# Nanobody substitutions against an LprI-like protein

The target is a lysozyme inhibitor LprI-like N-terminal domain-containing protein from Atopomonas.

Target sequence: MRYLFPVLSLVVSTSVHAGALNDCYDRVDTRPAVSQCLSQRLDTAQQEHTALASAALNEARSLDGVTDGRHRAVQRFQQAESAFNQYRQDFCSYTQALLASGNGAEQAALACLIDLTEAHTQRLRNR

Starting nanobody, numbered sequentially along the chain: DVQLQASGGGSVQAGGSLRLSCVASQNVSSFDTVGWYRQVPGSQRERVALIVLNSPDYAGSVEGRFTISRDNAKNSIYLQMNNLKPEDSAVYYCRARNGNSYWGQGTQVTVSS

Modelled complex:
């Protein structure tokens, strides 16, 4: 047998905040497969956000019902969600522009969108 | 609610070209991702070409042959398909994503050998 199998594990992954880009590169071996992994993870992150946002909106509707809308919980939640979506798109467009010409610009944009969406969902979960 | 209307499909011989169009009922700039998927009967929809914010991304099987573009003034997304092959035959669906995902009704592309 002429093949040696060095056990070369990627030991250095993960900070405390492992990013979606690193996670996808740990799972698959080619750039097109990484782009597919990132696109699919963005779908999942946005679906989870939609579910949490729907729950938060229902809570806000209930509060406005019992307070005669005095605190405008629904409107304030919708304004916060609108501001988050605008911030996410603008910041990730800025991040994408920093890479300007690379094949990594699309992947960086996807990773940025995922990371911000997942963080926002966690804040909604912990409200 | 967002509506997407896909058009431009048809029949063409191998080596030919088609251009798909998708018109959105609201600003396409409000989506983080727009693009095209395709599906053959019995298979899952597969990614063909996306614009993620400002960067295009292509499936390996279509890179160099297909070009995605966006016209924000017309709220439209285009797919220029060149050097078509029989394996490109599918129903093509446009998609827009902004937290929710929206799909067009599809347009048939048939490439004959």
């Amino acid at each position: 047998m002429r093949y040696l199998f060095p056990v070369l594990s990627l030991v250095v992954s993960t900070s405390v905040h492992a990013g979606a880009l690193n996670d996808c590169y740990d799972r698959v071996d080619t750039r097109p497969a990484v782009s597919q992994c990132l696109s699919q993870r963005l779908d999942t992150a946005q679906q989870e956000h939609t579910a949490l946002a729907s729950a938060a909106l229902n809570e806000a509707r209930s509060l406005d019902g019992v307070t005669d809308g005095r605190h405008r919980a629904v409107q304030r939640f919708q304004q916060a969600e609108s501001a988050f979506n605008q911030y996410r798109q603008d910041f990730c467009s800025y991040t994408q522009a920093l890479l300007a010409s690379g094949n990594g610009a699309e992947q960086a944009a996807l990773a940025c969108l995922i990371d911000l969406t997942e963080a926002h969902t966690q804040r909604l979960r912990n409200r | 609610d967002v509506q997407l209307q896909a058009s431009g499909g048809g029949s063409v011989q191998a080596g030919g070209s088609l251009r798909l169009s998708c018109v959105a009922s609201q600003n396409v700039s409000s989506f983080d991702t727009v693009g095209w998927y395709r599906q053959v009967p019995g298979s899952q929809r597969e990614r063909v070409a996306l614009i993620v914010l400002n960067s295009p991304d292509y499936a390996g099987s279509v890179e160099g042959r297909f070009t995605i573009s966006r016209d924000n003034a017309k709220n439209s997304i285009y797919l220029q398909m060149n050097n078509l092959k029989p394996e490109d035959s599918a129903v093509y669906y446009c998609r827009a994503r902004n937290g929710n995902s929206y799909w067009g009704q599809g347009t048939q592309v048939t490439v004959s050998s």

All structures and binding effects described here are computed, and none has been measured.

## G99D

G99D, in CDR3, is predicted to boost binding. The starting nanobody cannot be placed reliably on the target, whereas the mutant docks against its helices. The new aspartate forms a salt bridge with target Arg88 and hydrogen bonds with His49 and Asn85, while its backbone bonds to Thr50. These interactions probably outweigh repulsion from nearby target Glu81. The mutant becomes the parent, the design on which further substitutions are made.

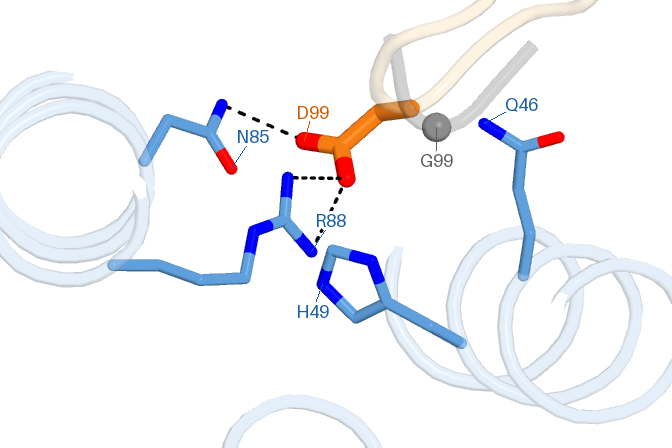
G99D beside target Gln46, His49, Asn85 and Arg88, with the old side chain gray, the new one orange and target residues blue. These views use one predicted model apiece and draw its polar contacts as dashes; only those that persist from model to model count as bonds in the text.

## L53F

Predicted binding is stronger with L53F, in CDR2. The leucine rests only against target Cys92, but the phenylalanine also reaches Gln89, Ser93, Gln96, Ala109 and Leu113, suggesting that a broad nonpolar ring covers this patch better. Binder Val52 gains contact with target Glu106, although binder Asp32 loses a salt bridge to target Arg88 and binder Asp99 disengages from target His49. L53F is carried forward.

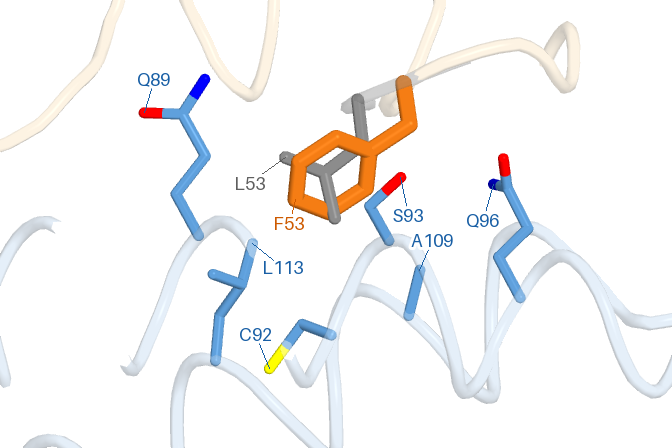
L53F with target Gln89, Cys92, Ser93, Gln96, Ala109 and Leu113.

## F53D

F53D is predicted to diminish binding sharply. The contacts of the CDR2 ring give way to a complex that cannot be modelled with confidence. A short, charged side chain is probably costly to bury against target Cys92, Ala109 and Leu113. The parent keeps Phe53.

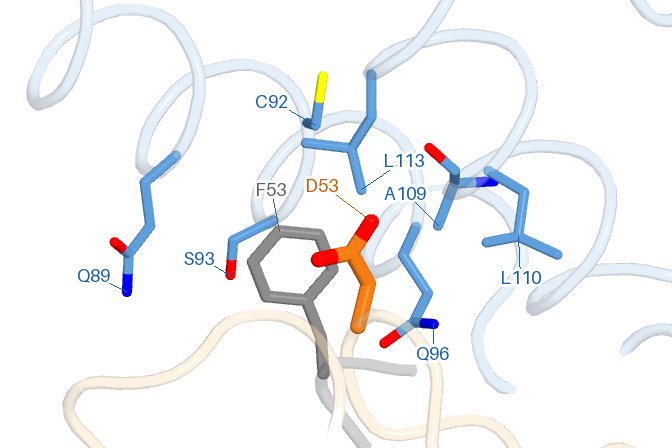
F53D overlaid on the parent's pose, near target Cys92, Gln96, Ala109 and Leu113.

## F53H

With F53H, predicted binding is much weaker, and no dependable binding mode emerges. Histidine is aromatic but smaller and more polar than phenylalanine, so the patch around target Cys92 appears to need more than a flat ring. The substitution is discarded.

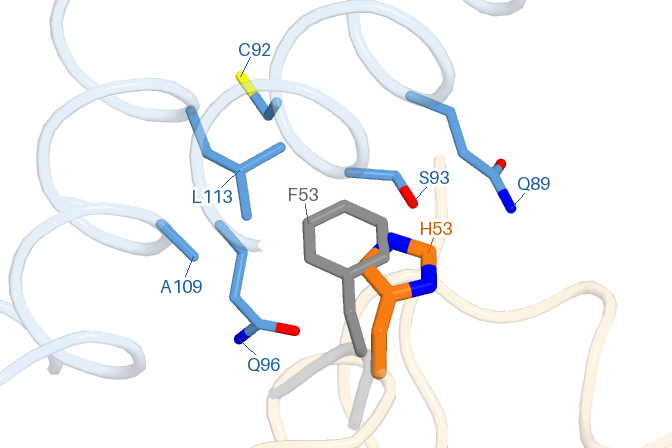
F53H superimposed on the parent's pose, with target Gln89, Cys92, Ala109 and Leu113.

## D32H

The CDR1 substitution D32H greatly weakens predicted binding, leaving the nanobody's position uncertain. In this parent, Asp32 only leans against target Leu113, which hardly explains so large an effect. Losing a negative charge near target Arg88, its earlier partner, may contribute. Asp32 stays.

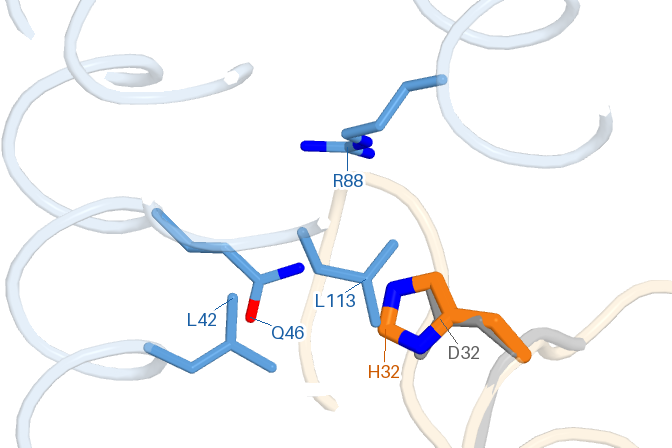
D32H among target Leu42, Gln46, Arg88 and Leu113.

## S55G

S55G, in CDR2, is predicted to diminish binding severely. The serine donates or accepts a hydrogen bond with target Gln96 and lies against Ala105 and Glu106, whereas the mutant has no reliable docking. Glycine removes the hydroxyl and may also loosen the loop. The parent is retained.

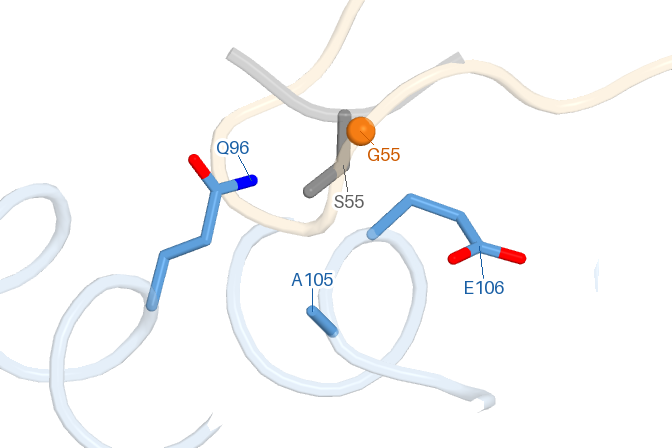
S55G placed on the parent's pose, beside target Gln96, Ala105 and Glu106.

## S55Y

Predicted binding also falls steeply with S55Y, and the complex is again unresolved. Tyrosine has a hydroxyl, but carries it on a bulky ring that probably cannot reproduce serine's bond to target Gln96. Together with the glycine mutant, this suggests a need for a small polar side chain. Ser55 is kept.

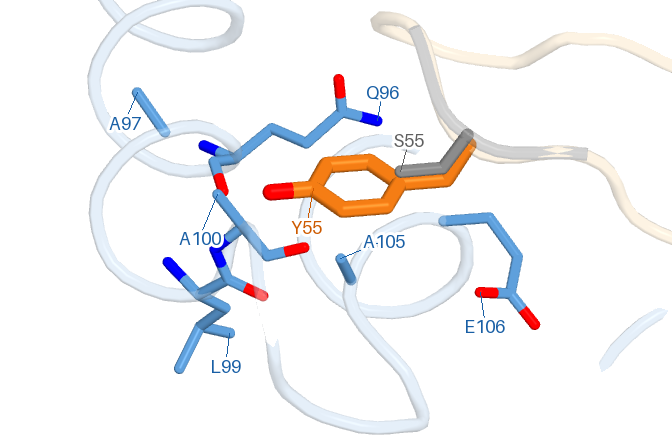
S55Y overlaid on the parent's pose, near target Gln96, Ala100, Ala105 and Glu106.

## R97M/N98G

The CDR3 pair R97M/N98G makes predicted binding far weaker. In the parent, Arg97 pairs with target Asp43 and touches Leu42 and Gln46, while the backbone of binder Asn98 bonds to target Gln46. The mutant cannot be positioned with confidence. Lost charge, altered packing or a more flexible loop could each be responsible, and neither substitution is adopted.

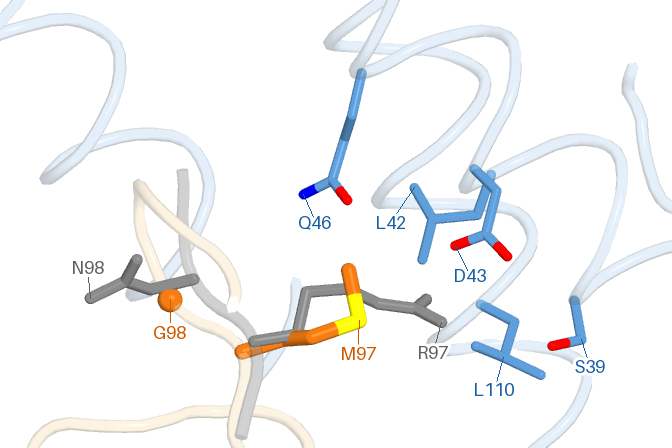
R97M/N98G laid onto the parent's pose, with target Leu42, Asp43 and Gln46.

## V52R

V52R, in CDR2, is predicted to diminish binding greatly. The valine nestles against target Glu106, Ala109 and Leu110, with its backbone bonded to Gln96. Although arginine could in principle pair with Glu106, no trustworthy complex results, perhaps because a long, charged side chain crowds this largely nonpolar spot. Val52 remains.

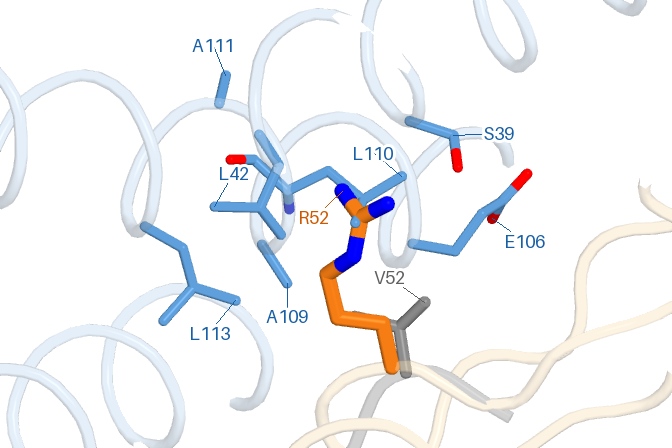
V52R superimposed on the parent's pose, near target Glu106, Ala109, Leu110 and Leu113.

## T33V/D99L

Combining T33V in CDR1 with D99L in CDR3 gives much stronger predicted binding. Binder Thr33 has no consistent contact, and valine there only grazes target Leu110 and Leu113. Binder Asp99, by now engaging only target Asn85, gives way to a leucine that lies against His49, Phe84 and Asn85 and makes backbone hydrogen bonds to Gln46 and Asn85.

Binder Asp32 regains its salt bridge to target Arg88 and touches Gln89. Binder Asn98 meets target Asn85, while binder Arg97 leaves target Gln46. Nonpolar packing by Leu99 is a plausible source of the gain, but neither substitution is tested alone. Both enter the parent.

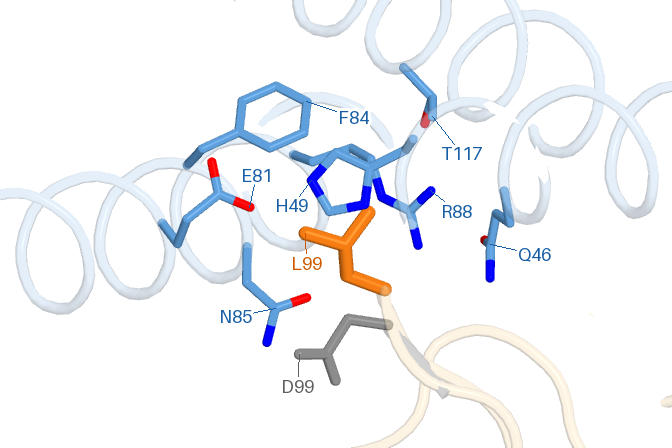
D99L with target Gln46, His49, Phe84, Asn85 and Arg88.

## F53P/S55P

The CDR2 pair F53P/S55P is predicted to diminish binding drastically, and its placement is unreliable. It removes both the ring that covers target Cys92 and the hydroxyl that bonds to target Gln96. The prolines may also distort the loop, and their effects cannot be separated. The parent is unchanged.

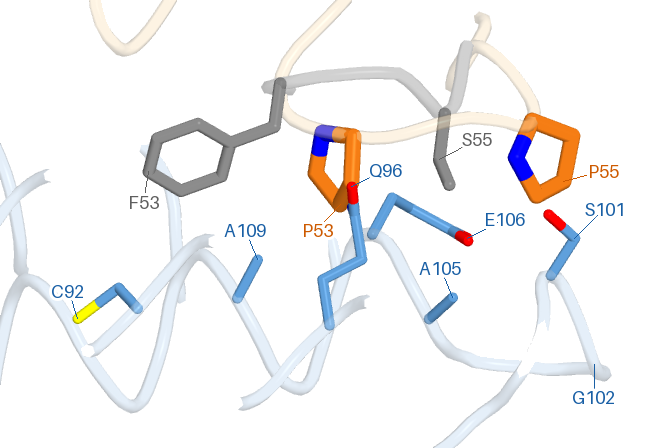
F53P/S55P overlaid on the parent's pose, beside target Cys92, Gln96, Glu106 and Ala109.

## N98Q

For N98Q, in CDR3, predicted binding is far weaker. The backbone hydrogen bonds to target Gln46 and Arg88 persist, and the longer side chain trades packing against target Asn85 for a hydrogen bond to it. This modest exchange does not explain the size of the loss. Asn98 is retained.

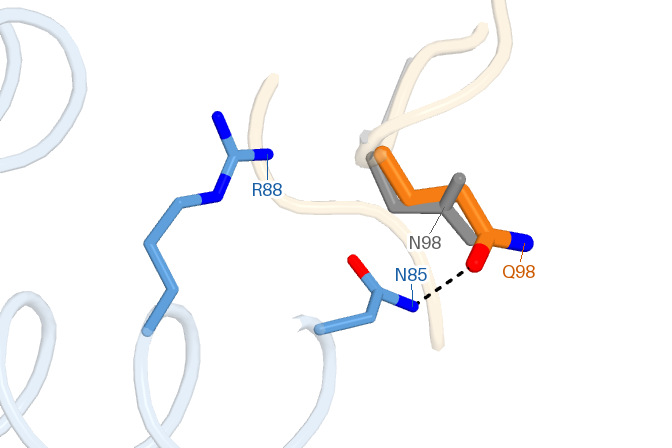
N98Q next to target Asn85 and Arg88.

## P56R/R95Y

P56R in CDR2, together with R95Y in CDR3, markedly weakens predicted binding and leaves no credible docking. In the parent, Pro56 only brushes target Glu106, while binder Arg95 forms a salt bridge with target Asp43. Losing that bridge is a plausible cause, but so is losing the proline's restraint on its loop. Both substitutions are dropped.

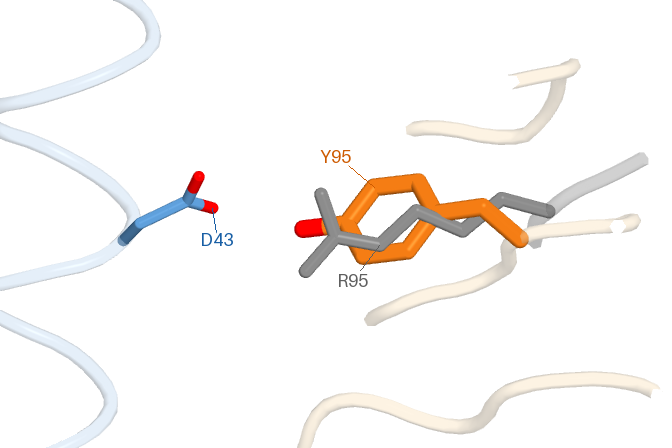
R95Y beside target Asp43.

## L50I/F53S

The CDR2 substitutions L50I/F53S are predicted to diminish binding substantially. Binder position 50 merely shifts a marginal contact from target Ser39 to Leu110. Binder Ser53 bonds to target Ser93 but gives up the ring's broad packing. Hydrogen bonds from binder Ser30 to target Gln89 and from binder Arg47 to target Gln36 also disappear. The single mutants at position 53 make the missing ring the likelier cause, though L50I may contribute. The parent stands.

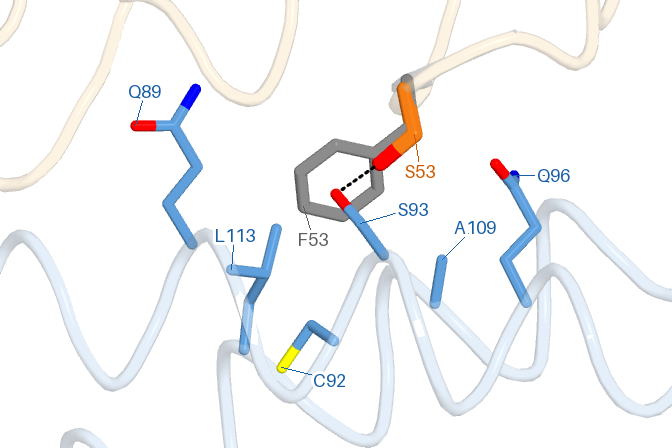
F53S with target Gln89, Cys92, Ser93, Gln96, Ala109 and Leu113.

## D32E/L99I

Predicted binding is weaker with D32E/L99I. In CDR1, glutamate preserves the aspartate's contacts, including the salt bridge to target Arg88. In CDR3, isoleucine gains packing with target Gln46 but loses Phe84 and the backbone bond to Asn85, and binder Asn98 also parts from target Asn85. Isoleucine branches closer to the backbone and may fit less well, although D32E cannot be excluded as a cause. Neither is kept.

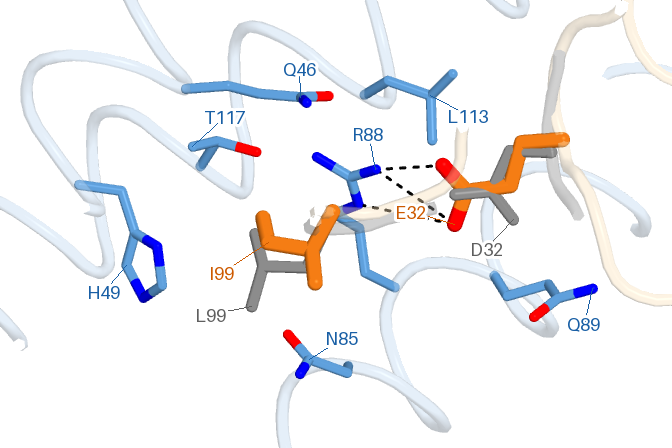
D32E/L99I near target Gln46, His49, Asn85, Arg88, Gln89 and Leu113.

## R97Y

R97Y, in CDR3, is predicted to diminish binding considerably. Tyrosine keeps the arginine's contact with target Leu42 and adds Gln46, but forfeits the salt bridge to Asp43. Binder Asn98 and Leu99 both lose their backbone hydrogen bonds to target Gln46, although Leu99 now touches target Arg88. The new side chain may therefore be unsettling the neighboring loop. The parent keeps Arg97.

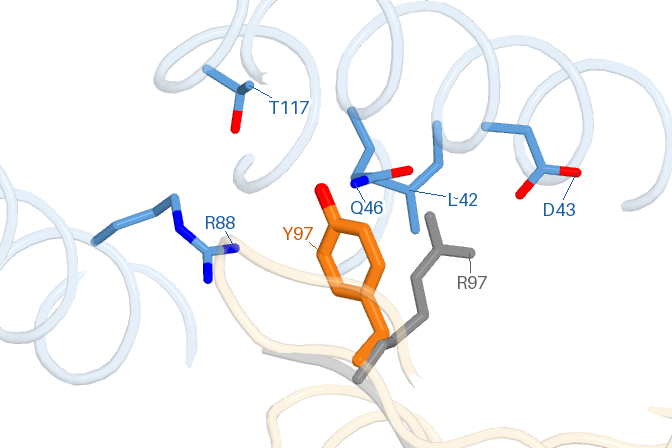
R97Y with target Leu42, Asp43, Gln46 and Arg88.

## F53Y/L99M

F53Y/L99M leaves predicted binding much weaker. The CDR2 tyrosine no longer touches target Gln89 or Leu113. The CDR3 methionine keeps leucine's packing partners and adds target Arg88, but loses the backbone bond to Asn85. Binder Asp32 and Asn98 also withdraw from target Gln89 and Asn85, respectively. Either substitution could account for the result, and both are set aside.

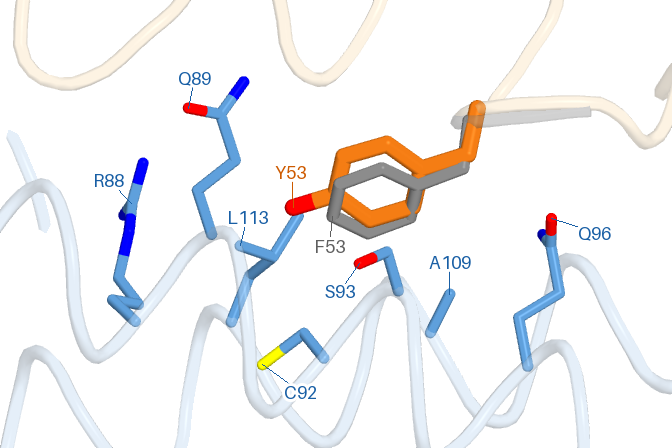
F53Y beside target Gln89, Cys92, Ser93, Gln96, Ala109 and Leu113.

## R97F

R97F is predicted to boost binding. Like tyrosine, phenylalanine rests against target Leu42 and Gln46 and gives up the salt bridge to Asp43, so that bridge is dispensable here. This time, however, binder Asn98 and Leu99 keep their backbone bonds to target Gln46. The rings differ only by a hydroxyl, suggesting that the site accepts an aromatic group but has no suitable place for a polar tip. R97F is adopted.

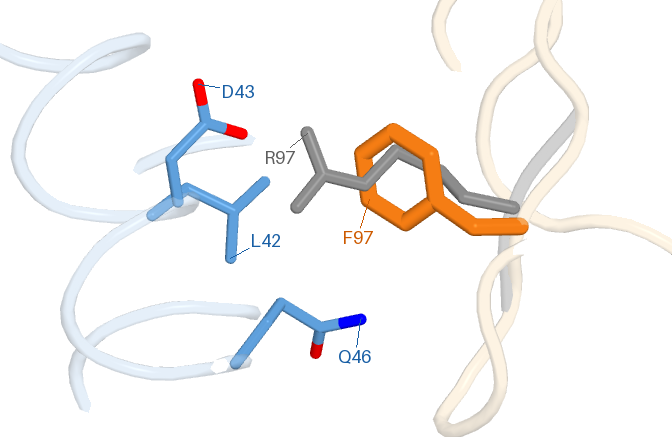
R97F with target Leu42, Asp43 and Gln46.

## T33V/L53F/R97F/G99L

The best design overall carries T33V/L53F/R97F/G99L. Its predicted binding is far stronger than that of the starting nanobody, and its interface is modelled with confidence.

Final sequence: DVQLQASGGGSVQAGGSLRLSCVASQNVSSFDVVGWYRQVPGSQRERVALIVFNSPDYAGSVEGRFTISRDNAKNSIYLQMNNLKPEDSAVYYCRAFNLNSYWGQGTQVTVSS

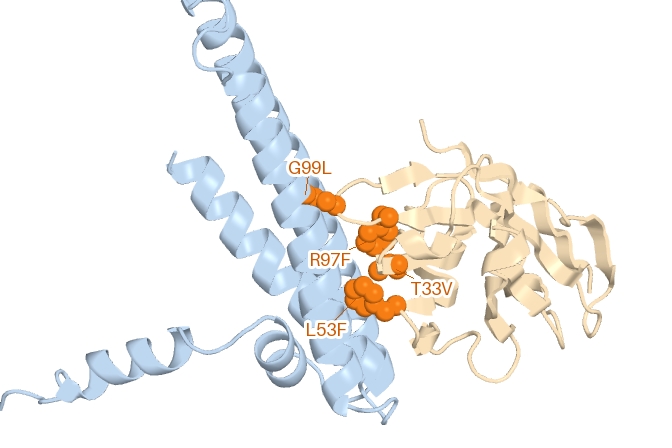
The whole final complex, with the target pale blue, the binder pale orange and side chains that differ from the start as orange spheres.

The predictions favor nonpolar side chains at three binder positions: Phe53 over target Cys92, Ala109 and Leu113, Phe97 against target Leu42 and Gln46, and Leu99 beside target His49 and Phe84. The evidence for Leu99 comes only from paired substitutions, and the role of its partner Val33 is unresolved. Binder Val52 adds a compact contact with target Ala109 and Leu110.

Around these, the favored design keeps short polar side chains: binder Asp32 paired with target Arg88, binder Ser55 bonded to target Gln96, and binder Asn98 against target Asn85. Binder Arg95 supplies a salt bridge to target Asp43, and backbone hydrogen bonds tie CDR2 to target Gln96 and CDR3 to target Gln46, Asn85 and Arg88.

The predictions disfavor polar or charged replacements for binder Phe53, arginine at 52, glycine or tyrosine at 55, and histidine at 32. They also argue against a hydroxyl on the ring at binder position 97 and a longer amide at 98, where the difference of a single small group brings a large predicted loss.